# Side-chain replacements in a minibinder against an Odoribacteraceae cytidine deaminase

The target was a cytidine deaminase from Odoribacteraceae, a member of the enzyme family that converts cytidine to uridine.

Target sequence: MFYIGGKITKKNRMEKVELKIDYTIYRESYPEEYEDLCRAALNVIKKAYCVYSGFAVGAAVLMNNGEVVCGTNQENVAYPSGLCAERTALFYACSTYPETGIKAIAIAARDHGMEVEDHVTPCGACRQVMAEIVQRYKADFDVIMLGRKRTIMIKASQLLPFSFVMS

Starting binder, 72 residues: MSEKERLLIELDRKRREALRLKRALIPAGRAMREIGGPAELEEFYRLGMQSQRVAQQIYDIEDQIAEIEANE

Here is the predicted structure of the unmutated complex.
């Protein structure tokens, strides 16, 4: 094997890379452009089926055509047979409007009837679904994770560095 | 006592009931994981359903309070 420059050391064969993740914090407030979407996520929580955990999640998806599609977690005694709020909403939205794409998703939670103070983040499976949607529609979208005291907004592409990809 | 004040008292009572049910679900969930029989499932499901009903009552009370506040 031949190396140009003759410089192969342990340091030259390794590179540390830093990724920057940008997000916005809203204290006791919501992003102005998404206030109605956030309220939809909060309101839909009432429809959750969460008898096993008591943790109710509501998701509201804003499509690029202006439509809003909601979902809630639907639990199962066999936990793998349940479905989270995010995937309930995202799967239905993309099935209903397969060519439209997503502008934003708002995610809200309550723990045994009480609003969570800080945001709730999507699980890894939901992050992979969001990564697939970004790739499928070639467009990023806003993810709004609601909390009573602190709400976070971040781009979907930044929630799962090294998502599973086929290439 | 105003309707709003009565609702706030009831809301506090329901929130305390929700916390008691959350705590009761811990040992019921453990029994489901460790024993897993029909009796354990029935008890775990019964408490979970009760907890969800109490959560719905909390939402209903909060909606009533919000409606009063919107008319103030």
């Amino acid at each position: 094997m031949f190396y140009i420059g003759g410089k192969i050391t342990k340091k030259n064969r390794m590179e540390k890379v830093e990724l920057k993740i940008d997000y916005t914090i809203y204290r006791e407030s919501y992003p102005e452009e998404y206030e109605d979407l956030c309220r939809a996520a909060l309101n839909v929580i009432k429809k959750a089926y969460c008898v096993y955990s008591g943790f109710a999640v509501g998701a509201a998806v804003l499509m690029n055509n202006g439509e809003v599609v909601c979902g809630t977690n639907q639990e199962n005694v066999a936990y793998p047979s349940g479905l989270c709020a995010e995937r309930t909403a995202l799967f239905y939205a993309c099935s209903t409007y397969p060519e439209t794409g997503i502008k934003a998703i708002a995610i809200a939670a309550r723990d045994h009837g009480m609003e969570v103070e800080d945001h709730v983040t999507p699980c890894g499976a939901c992050r992979q679904v969001m990564a697939e949607i970004v790739q499928r529609y070639k467009a990023d979208f806003d993810v709004i994770m609601l909390g009573r005291k602190r709400t976070i907004m971040i781009k979907a592409s930044q929630l799962l560095p090294f998502s599973f990809v086929m290439s | 006592m105003s309707e709003k004040e009565r609702l706030l008292i009831e809301l506090d009572r329901k929130r305390r009931e929700a916390l008691r049910l959350k705590r009761a679900l811990i040992p019921a969930g453990r029994a489901m994981r460790e024993i897993g029989g029909p009796a354990e499932l029935e008890e775990f499901y019964r408490l979970g359903m009760q907890s969800q009903r109490v959560a719905q009552q909390i939402y209903d009370i909060e909606d009533q309070i919000a409606e009063i506040e919107a008319n103030e």

The site consisted mainly of two target loops. One, from A48 to G54, offered backbone groups and the side chains of V51 and Y52, with K46 on the preceding helix. The other, H112 to M114, followed the charged strand residues R110 and D111. The binder faced this surface with two helices.

All structures and binding outcomes below came from computation, and none was measured. Each round was compared with the reference, the best design up to that point, which was initially the starting binder.

## Round 1: G29R

Binder G29, in helix 1, had no consistent contact with the target. Its replacement with arginine was predicted to leave binding essentially unchanged, and was not kept. R29 hydrogen-bonded to the backbone of target Y52, and binder Q56 came to rest against target K46. The new bond may have merely offset the cost of restraining and desolvating a long, charged side chain.

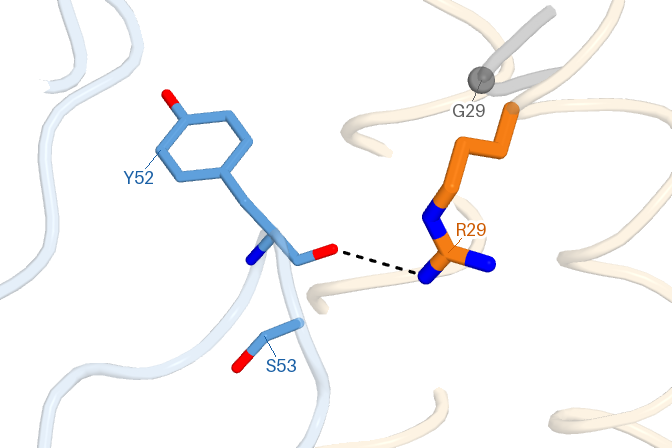
G29R near target Y52 and S53, with the old side chain in gray, the new one in orange and target residues in blue. Dashes in these pictures mark polar contacts in a single prediction; some don't hold up in repeat predictions, and the text doesn't count them.

## Round 2: F44L

In helix 2, binder F44 lay against target Y52. A leucine here made little difference to predicted binding, so the reference stood. L44 maintained the contact, although binder Y45 lost its hydrogen bond to target Y49. An aromatic ring appeared dispensable at position 44.

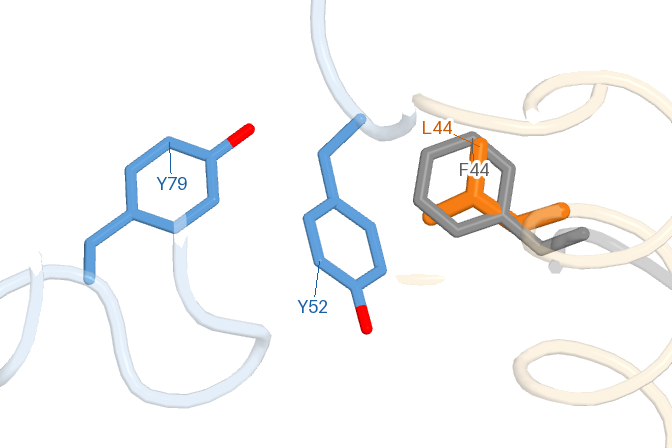
F44L with target Y52 and Y79.

## Round 3: A18N and G29R

G29R was paired with a replacement at A18, a helix 1 residue that only grazed target H112 and M114. Predicted binding stayed about level, and the pair was set aside. N18 leaned on target H112 and hydrogen-bonded to its backbone, while R29 again reached the backbone of target Y52. Binder L19 lost contact with target M114, which may have cancelled the polar gains.

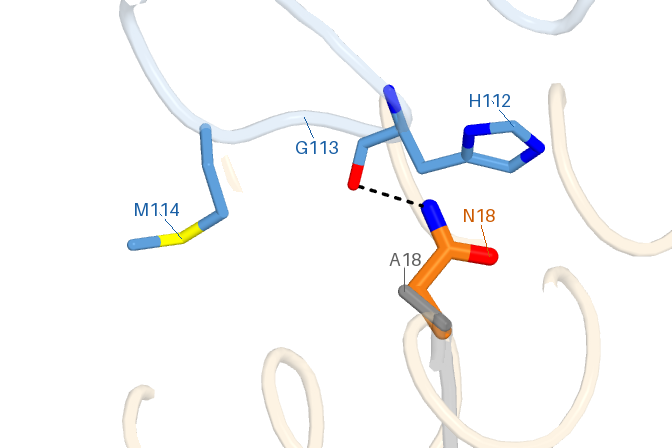
A18N beside target H112, G113 and M114.

## Round 4: A18D, Y45K, M49S and E62R

Besides the lightly engaged A18, this round changed three helix 2 residues. Y45 had hydrogen-bonded to target Y49 and covered target V51 and Y52, M49 had touched target V51, and E62 had formed a salt bridge with target R110.

The combination was predicted to impair binding severely and was discarded. No reliable bound arrangement emerged. Stripping hydrophobic cover from target V51 and placing a positive charge near target R110 were both plausible causes, but could not be separated.

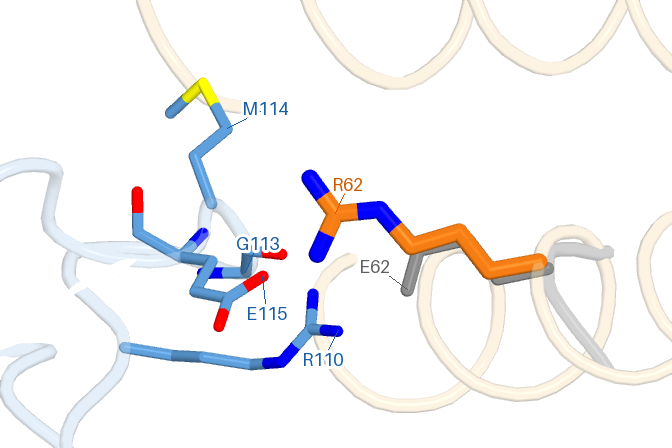
E62R, overlaid on the earlier design's pose, with target R110, G113, M114 and E115.

## Round 5: R15F, A18N, G29R and Q52Y

Two further replacements joined the pair from round 3. Binder R15, in helix 1, had rested on target M114. Binder Q52, in helix 2, had touched target V51 and hydrogen-bonded to the backbone of target A48 and C50.

Together, the four were predicted to improve binding, and this design became the reference. F15 met target M114, a suitably nonpolar partner. Binder Y52 kept the bond to target A48 and spread across target Y49, C50 and V51. N18 and R29 repeated their backbone bonds, and L19 again lost target M114. Since A18N and G29R had been neutral as a pair, the gain probably required one or both new rings.

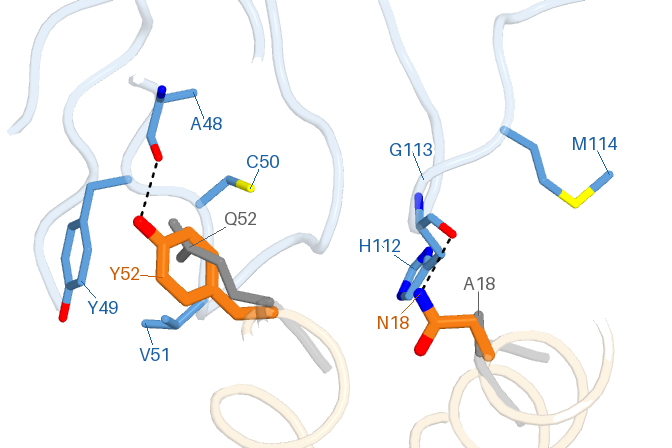
Q52Y and A18N with target A48, Y49, C50, V51, H112, G113 and M114.

## Round 6: F44L

Binder F44, still against target Y52, was replaced with leucine in the new reference. This time the change was predicted to improve binding, and it was carried forward.

L44 only brushed target Y52, and binder Y45 again lost its bond to target Y49. However, binder R29 now lay against target S53 and hydrogen-bonded to both the S53 backbone and target H112. The smaller residue may have let the arginine settle between the loops, an option absent in round 2, when position 29 was glycine.

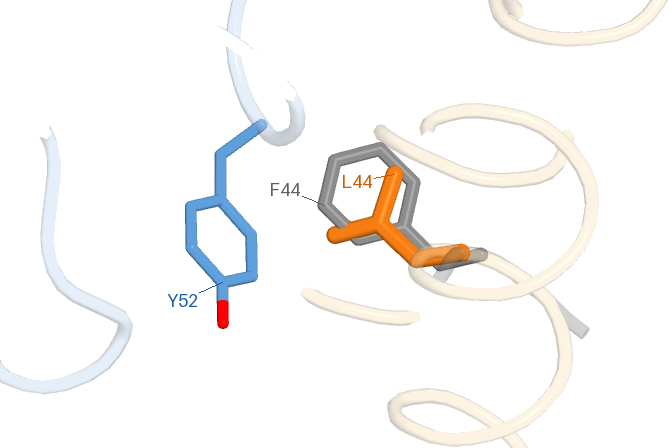
F44L next to target Y52.

## Round 7: A24E and A28V

Neither of these helix 1 alanines made lasting contact with the target. Replacing both was predicted to improve binding, and the variant became the reference. E24 and V28 also stayed clear of the target, so contacts did not explain the gain. An indirect effect on the binder's shape or charge was possible.

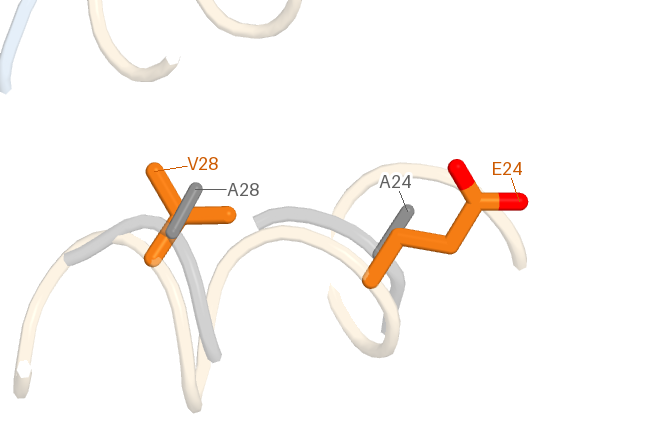
A24E and A28V, with no target residue near enough to be drawn.

## Round 8: K22E, E24Q, Y45F and A55K

In helix 1, K22 had formed a salt bridge with target D111 and touched target H112, while E24 lay outside the interface. In helix 2, Y45 had covered target V51 and Y52, and A55 had skimmed target G113.

A large impairment of binding was predicted, and the set was rejected. E22 still touched target H112 but lacked the salt bridge, and binder N18 and R29 lost their interactions with that histidine. Q24 made no contact, F45 preserved the tyrosine's packing, and K55 hydrogen-bonded to the backbone of target G54. Disruption around target D111 and H112 seemed the likeliest cause, though no single replacement could be blamed.

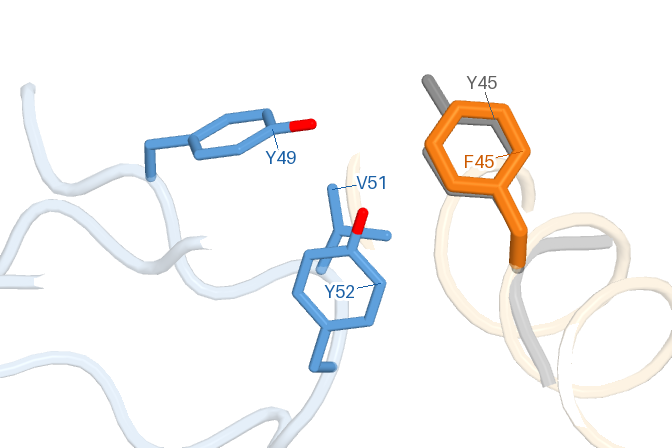
Y45F with target Y49, V51 and Y52.

## Round 9: Y59H

Binder Y59, in helix 2, spanned target K46, R110 and G113. Histidine was predicted to impair binding and was not adopted. H59 retained target K46 and R110 but exchanged target G113 for I45. The smaller, more polar ring probably bridged the two sides of the site less well.

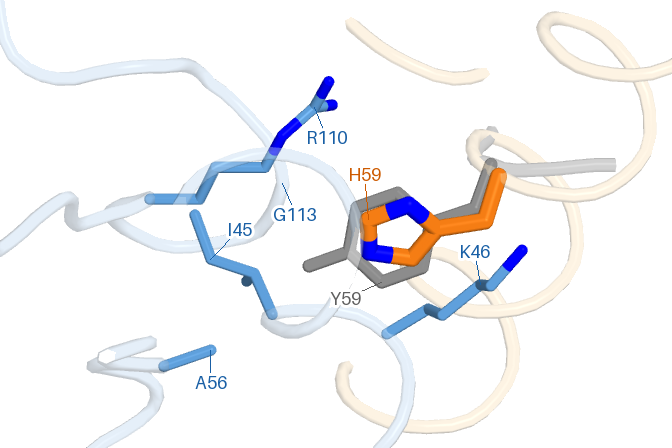
Y59H among target I45, K46, A56, R110 and G113.

## Round 10: K22E

Here the only replacement was at binder K22, the partner of target D111 and neighbor of target H112. It was predicted to impair binding greatly, leaving the reference in place. E22 kept the histidine contact but put a negative charge close to target D111. Attraction had apparently become repulsion, which could also account for much of the loss in round 8.

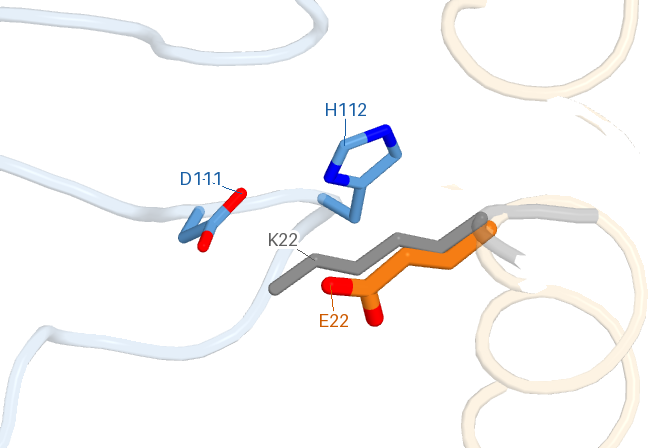
K22E beside target D111 and H112.

## Round 11: F15V, L41F, Y45E and D63Q

Binder F15 had contacted target M114. Along helix 2, L41 had touched target V77, Y45 had covered target V51 and Y52, and D63 had formed a salt bridge with target K46.

These replacements were predicted to impair binding sharply and were dropped. The variant could not be placed on the target with confidence. As in round 4, a charge had been introduced at the hydrophobic contact made by position 45, but the lost salt bridge or either size change could also have contributed.

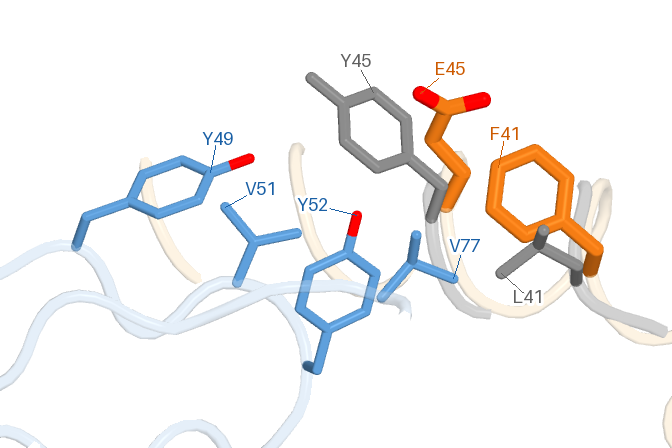
L41F and Y45E, overlaid on the earlier design's pose, with target Y49, V51, Y52 and V77.

## Round 12: N18A, L19M, S51D and A55S

In helix 1, N18 had hydrogen-bonded to the backbone of target H112, and L19 was back in contact with target M114. In helix 2, S51 and A55 had lightly touched target H112 and G113, respectively.

The variant was predicted to impair binding and was not retained. A18 made only marginal contact with target H112, while M19 still met target M114. D51 pressed against target H112, and S55 bonded to the backbone of target G113. These additions may not have repaid the loss of the asparagine's bond, or the aspartate may have been costly to bury.

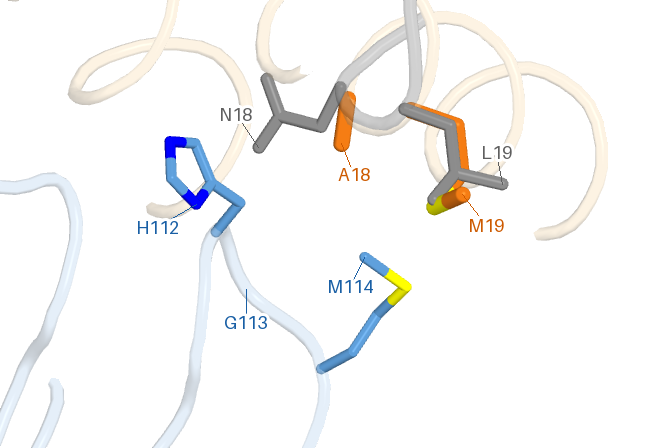
N18A and L19M with target H112, G113 and M114.

## Round 13: Y52E

Binder Y52 hydrogen-bonded to the backbone of target A48 and lay across target Y49, C50 and V51. With glutamate in its place, predicted binding was about the same, and the tyrosine was kept. E52 touched only target C50. The contacts did not explain this tolerance, which cautioned against crediting the round 5 gain to Q52Y alone.

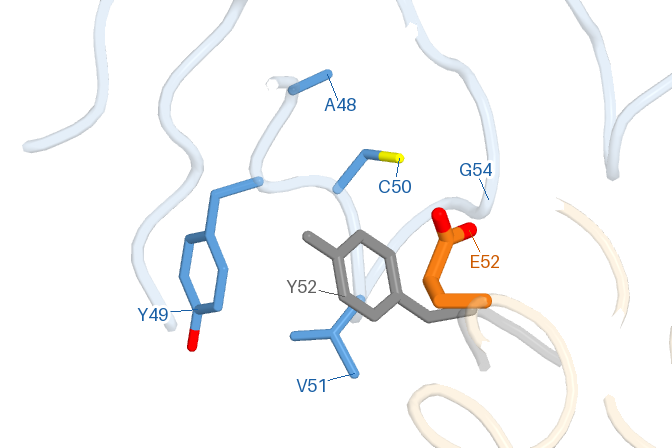
Y52E with target A48, Y49, C50, V51 and G54.

## Round 14: G48A

Binder G48, in helix 2, was just within reach of target V51. Adding a methyl group was predicted to impair binding substantially, so the glycine stayed. A48 bore against target V51, while binder L44 lost contact with target Y52. Glycine probably allowed a close approach to the loop that even alanine obstructed.

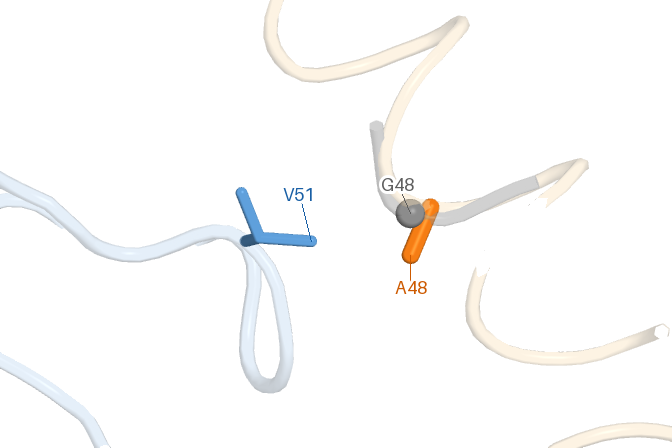
G48A facing target V51.

## Round 15: R29Y and G48L

Binder R29 had hydrogen-bonded to target H112 and the backbone of target Y52 and S53, and G48 had sat near target V51. The double replacement was predicted to impair binding heavily and was discarded. No dependable complex was obtained. Given round 14, leucine crowding target V51 may have sufficed, although tyrosine was also unlikely to reproduce the arginine's bonds.

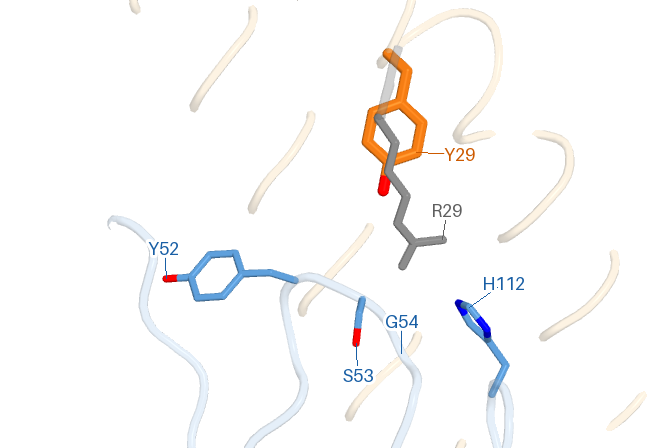
R29Y with target Y52, S53, G54 and H112.

## Round 16: A55F

Binder A55 made only slight contact with target G113. Phenylalanine was predicted to cause a large impairment of binding and was rejected. F55 reached target C50, G54, H112 and G113, but binder Y59 lost target G113. Despite its broader contact, the ring probably acted as a wedge between the loops. Bulk might likewise have counted against K55 in round 8.

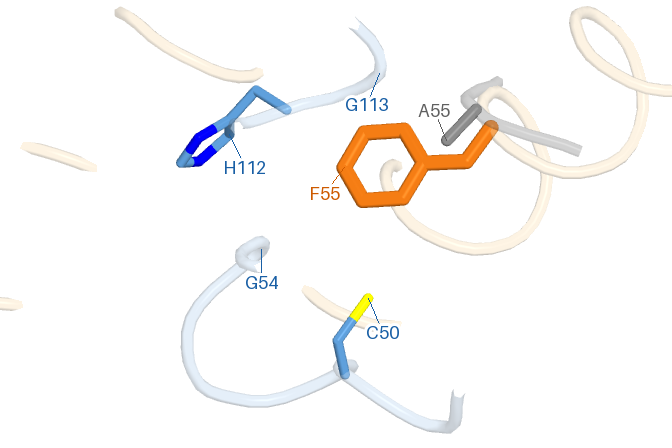
A55F among target C50, G54, H112 and G113.

## Round 17: Y45L and G48L

Binder Y45 had covered target V51 and Y52, with G48 close to the same valine. Leucines at both positions were predicted to impair binding severely, and the reference was unchanged. L48 contacted both target residues, whereas L45 only grazed target Y52. Binder R29 lost its interactions with target S53 and H112. This again suggested that a side chain at position 48 held the helix away, though Y45L may have added to the loss.

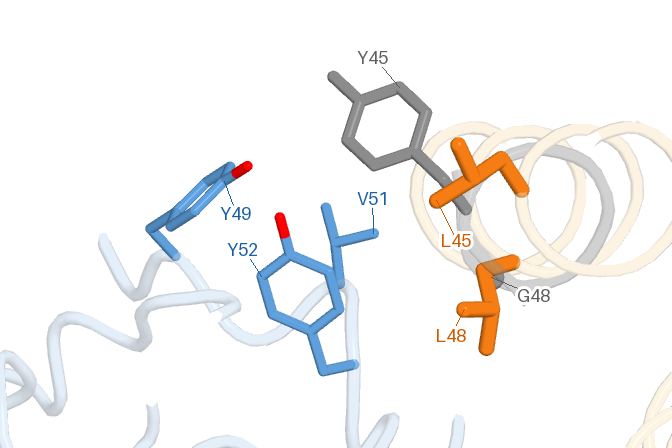
Y45L and G48L with target Y49, V51 and Y52.

## Round 18: L25I and Y45W

Binder L25, in helix 1, had lightly touched target H112, and Y45 had lain over target V51 and Y52. This pair was predicted to impair binding markedly and was not kept. I25 remained peripheral, W45 contacted target Y52 but not V51, and binder R29 lost its bond to target H112. The larger ring may have fitted poorly, although an effect of the branched isoleucine on helix 1 could not be excluded.

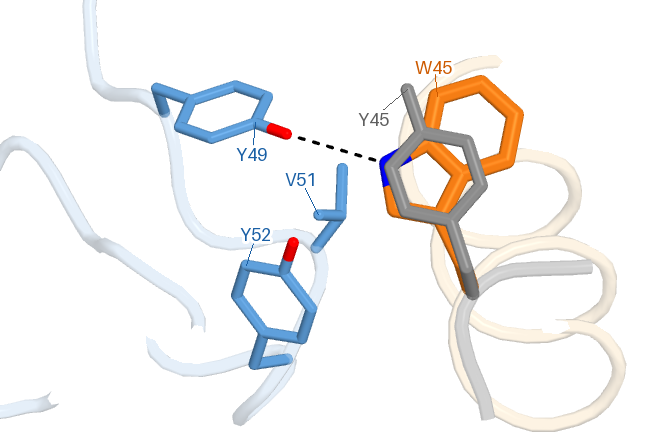
Y45W with target Y49, V51 and Y52.

## The best design

The round 7 design was the best overall, carrying R15F, A18N, A24E, A28V, G29R, F44L and Q52Y. Its interface was modelled with confidence, and it was predicted to bind far better than the starting binder.

Final sequence: MSEKERLLIELDRKFRENLRLKRELIPVRRAMREIGGPAELEELYRLGMQSYRVAQQIYDIEDQIAEIEANE

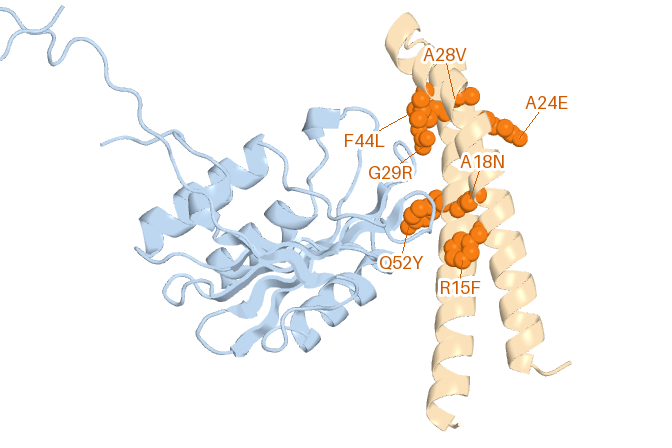
The final complex, with the target in pale blue, the binder in pale orange and side chains that differ from the start as orange spheres.

## What the predictions favored

The clearest preferences, each supported by a single replacement, were a positive charge at binder position 22 opposite target D111, glycine at 48 against target V51, a small residue such as alanine at 55, and tyrosine over histidine at 59.

Around these, the favored design placed nonpolar side chains at 15 and 19 on target M114, at 41 on target V77, and at 45 and 49 over the target V51 region. Asparagine at 18 bonded to the target H112 backbone, and arginine at 29 linked both loops when accompanied by leucine at 44. Glutamine at 56 bonded to the target K46 backbone, while acidic residues at 62 and 63 paired with target R110 and K46. Most of these were never varied alone. Every variant lacking tyrosine at 45 fared much worse, but each carried other changes. Binder position 52 was more tolerant, and E24 and V28 helped as a pair for no evident reason.

The predictions argued against a negative charge facing target D111, any added bulk at 48 and a large ring at 55. They favored a close fit with complementary charges over simply adding contact.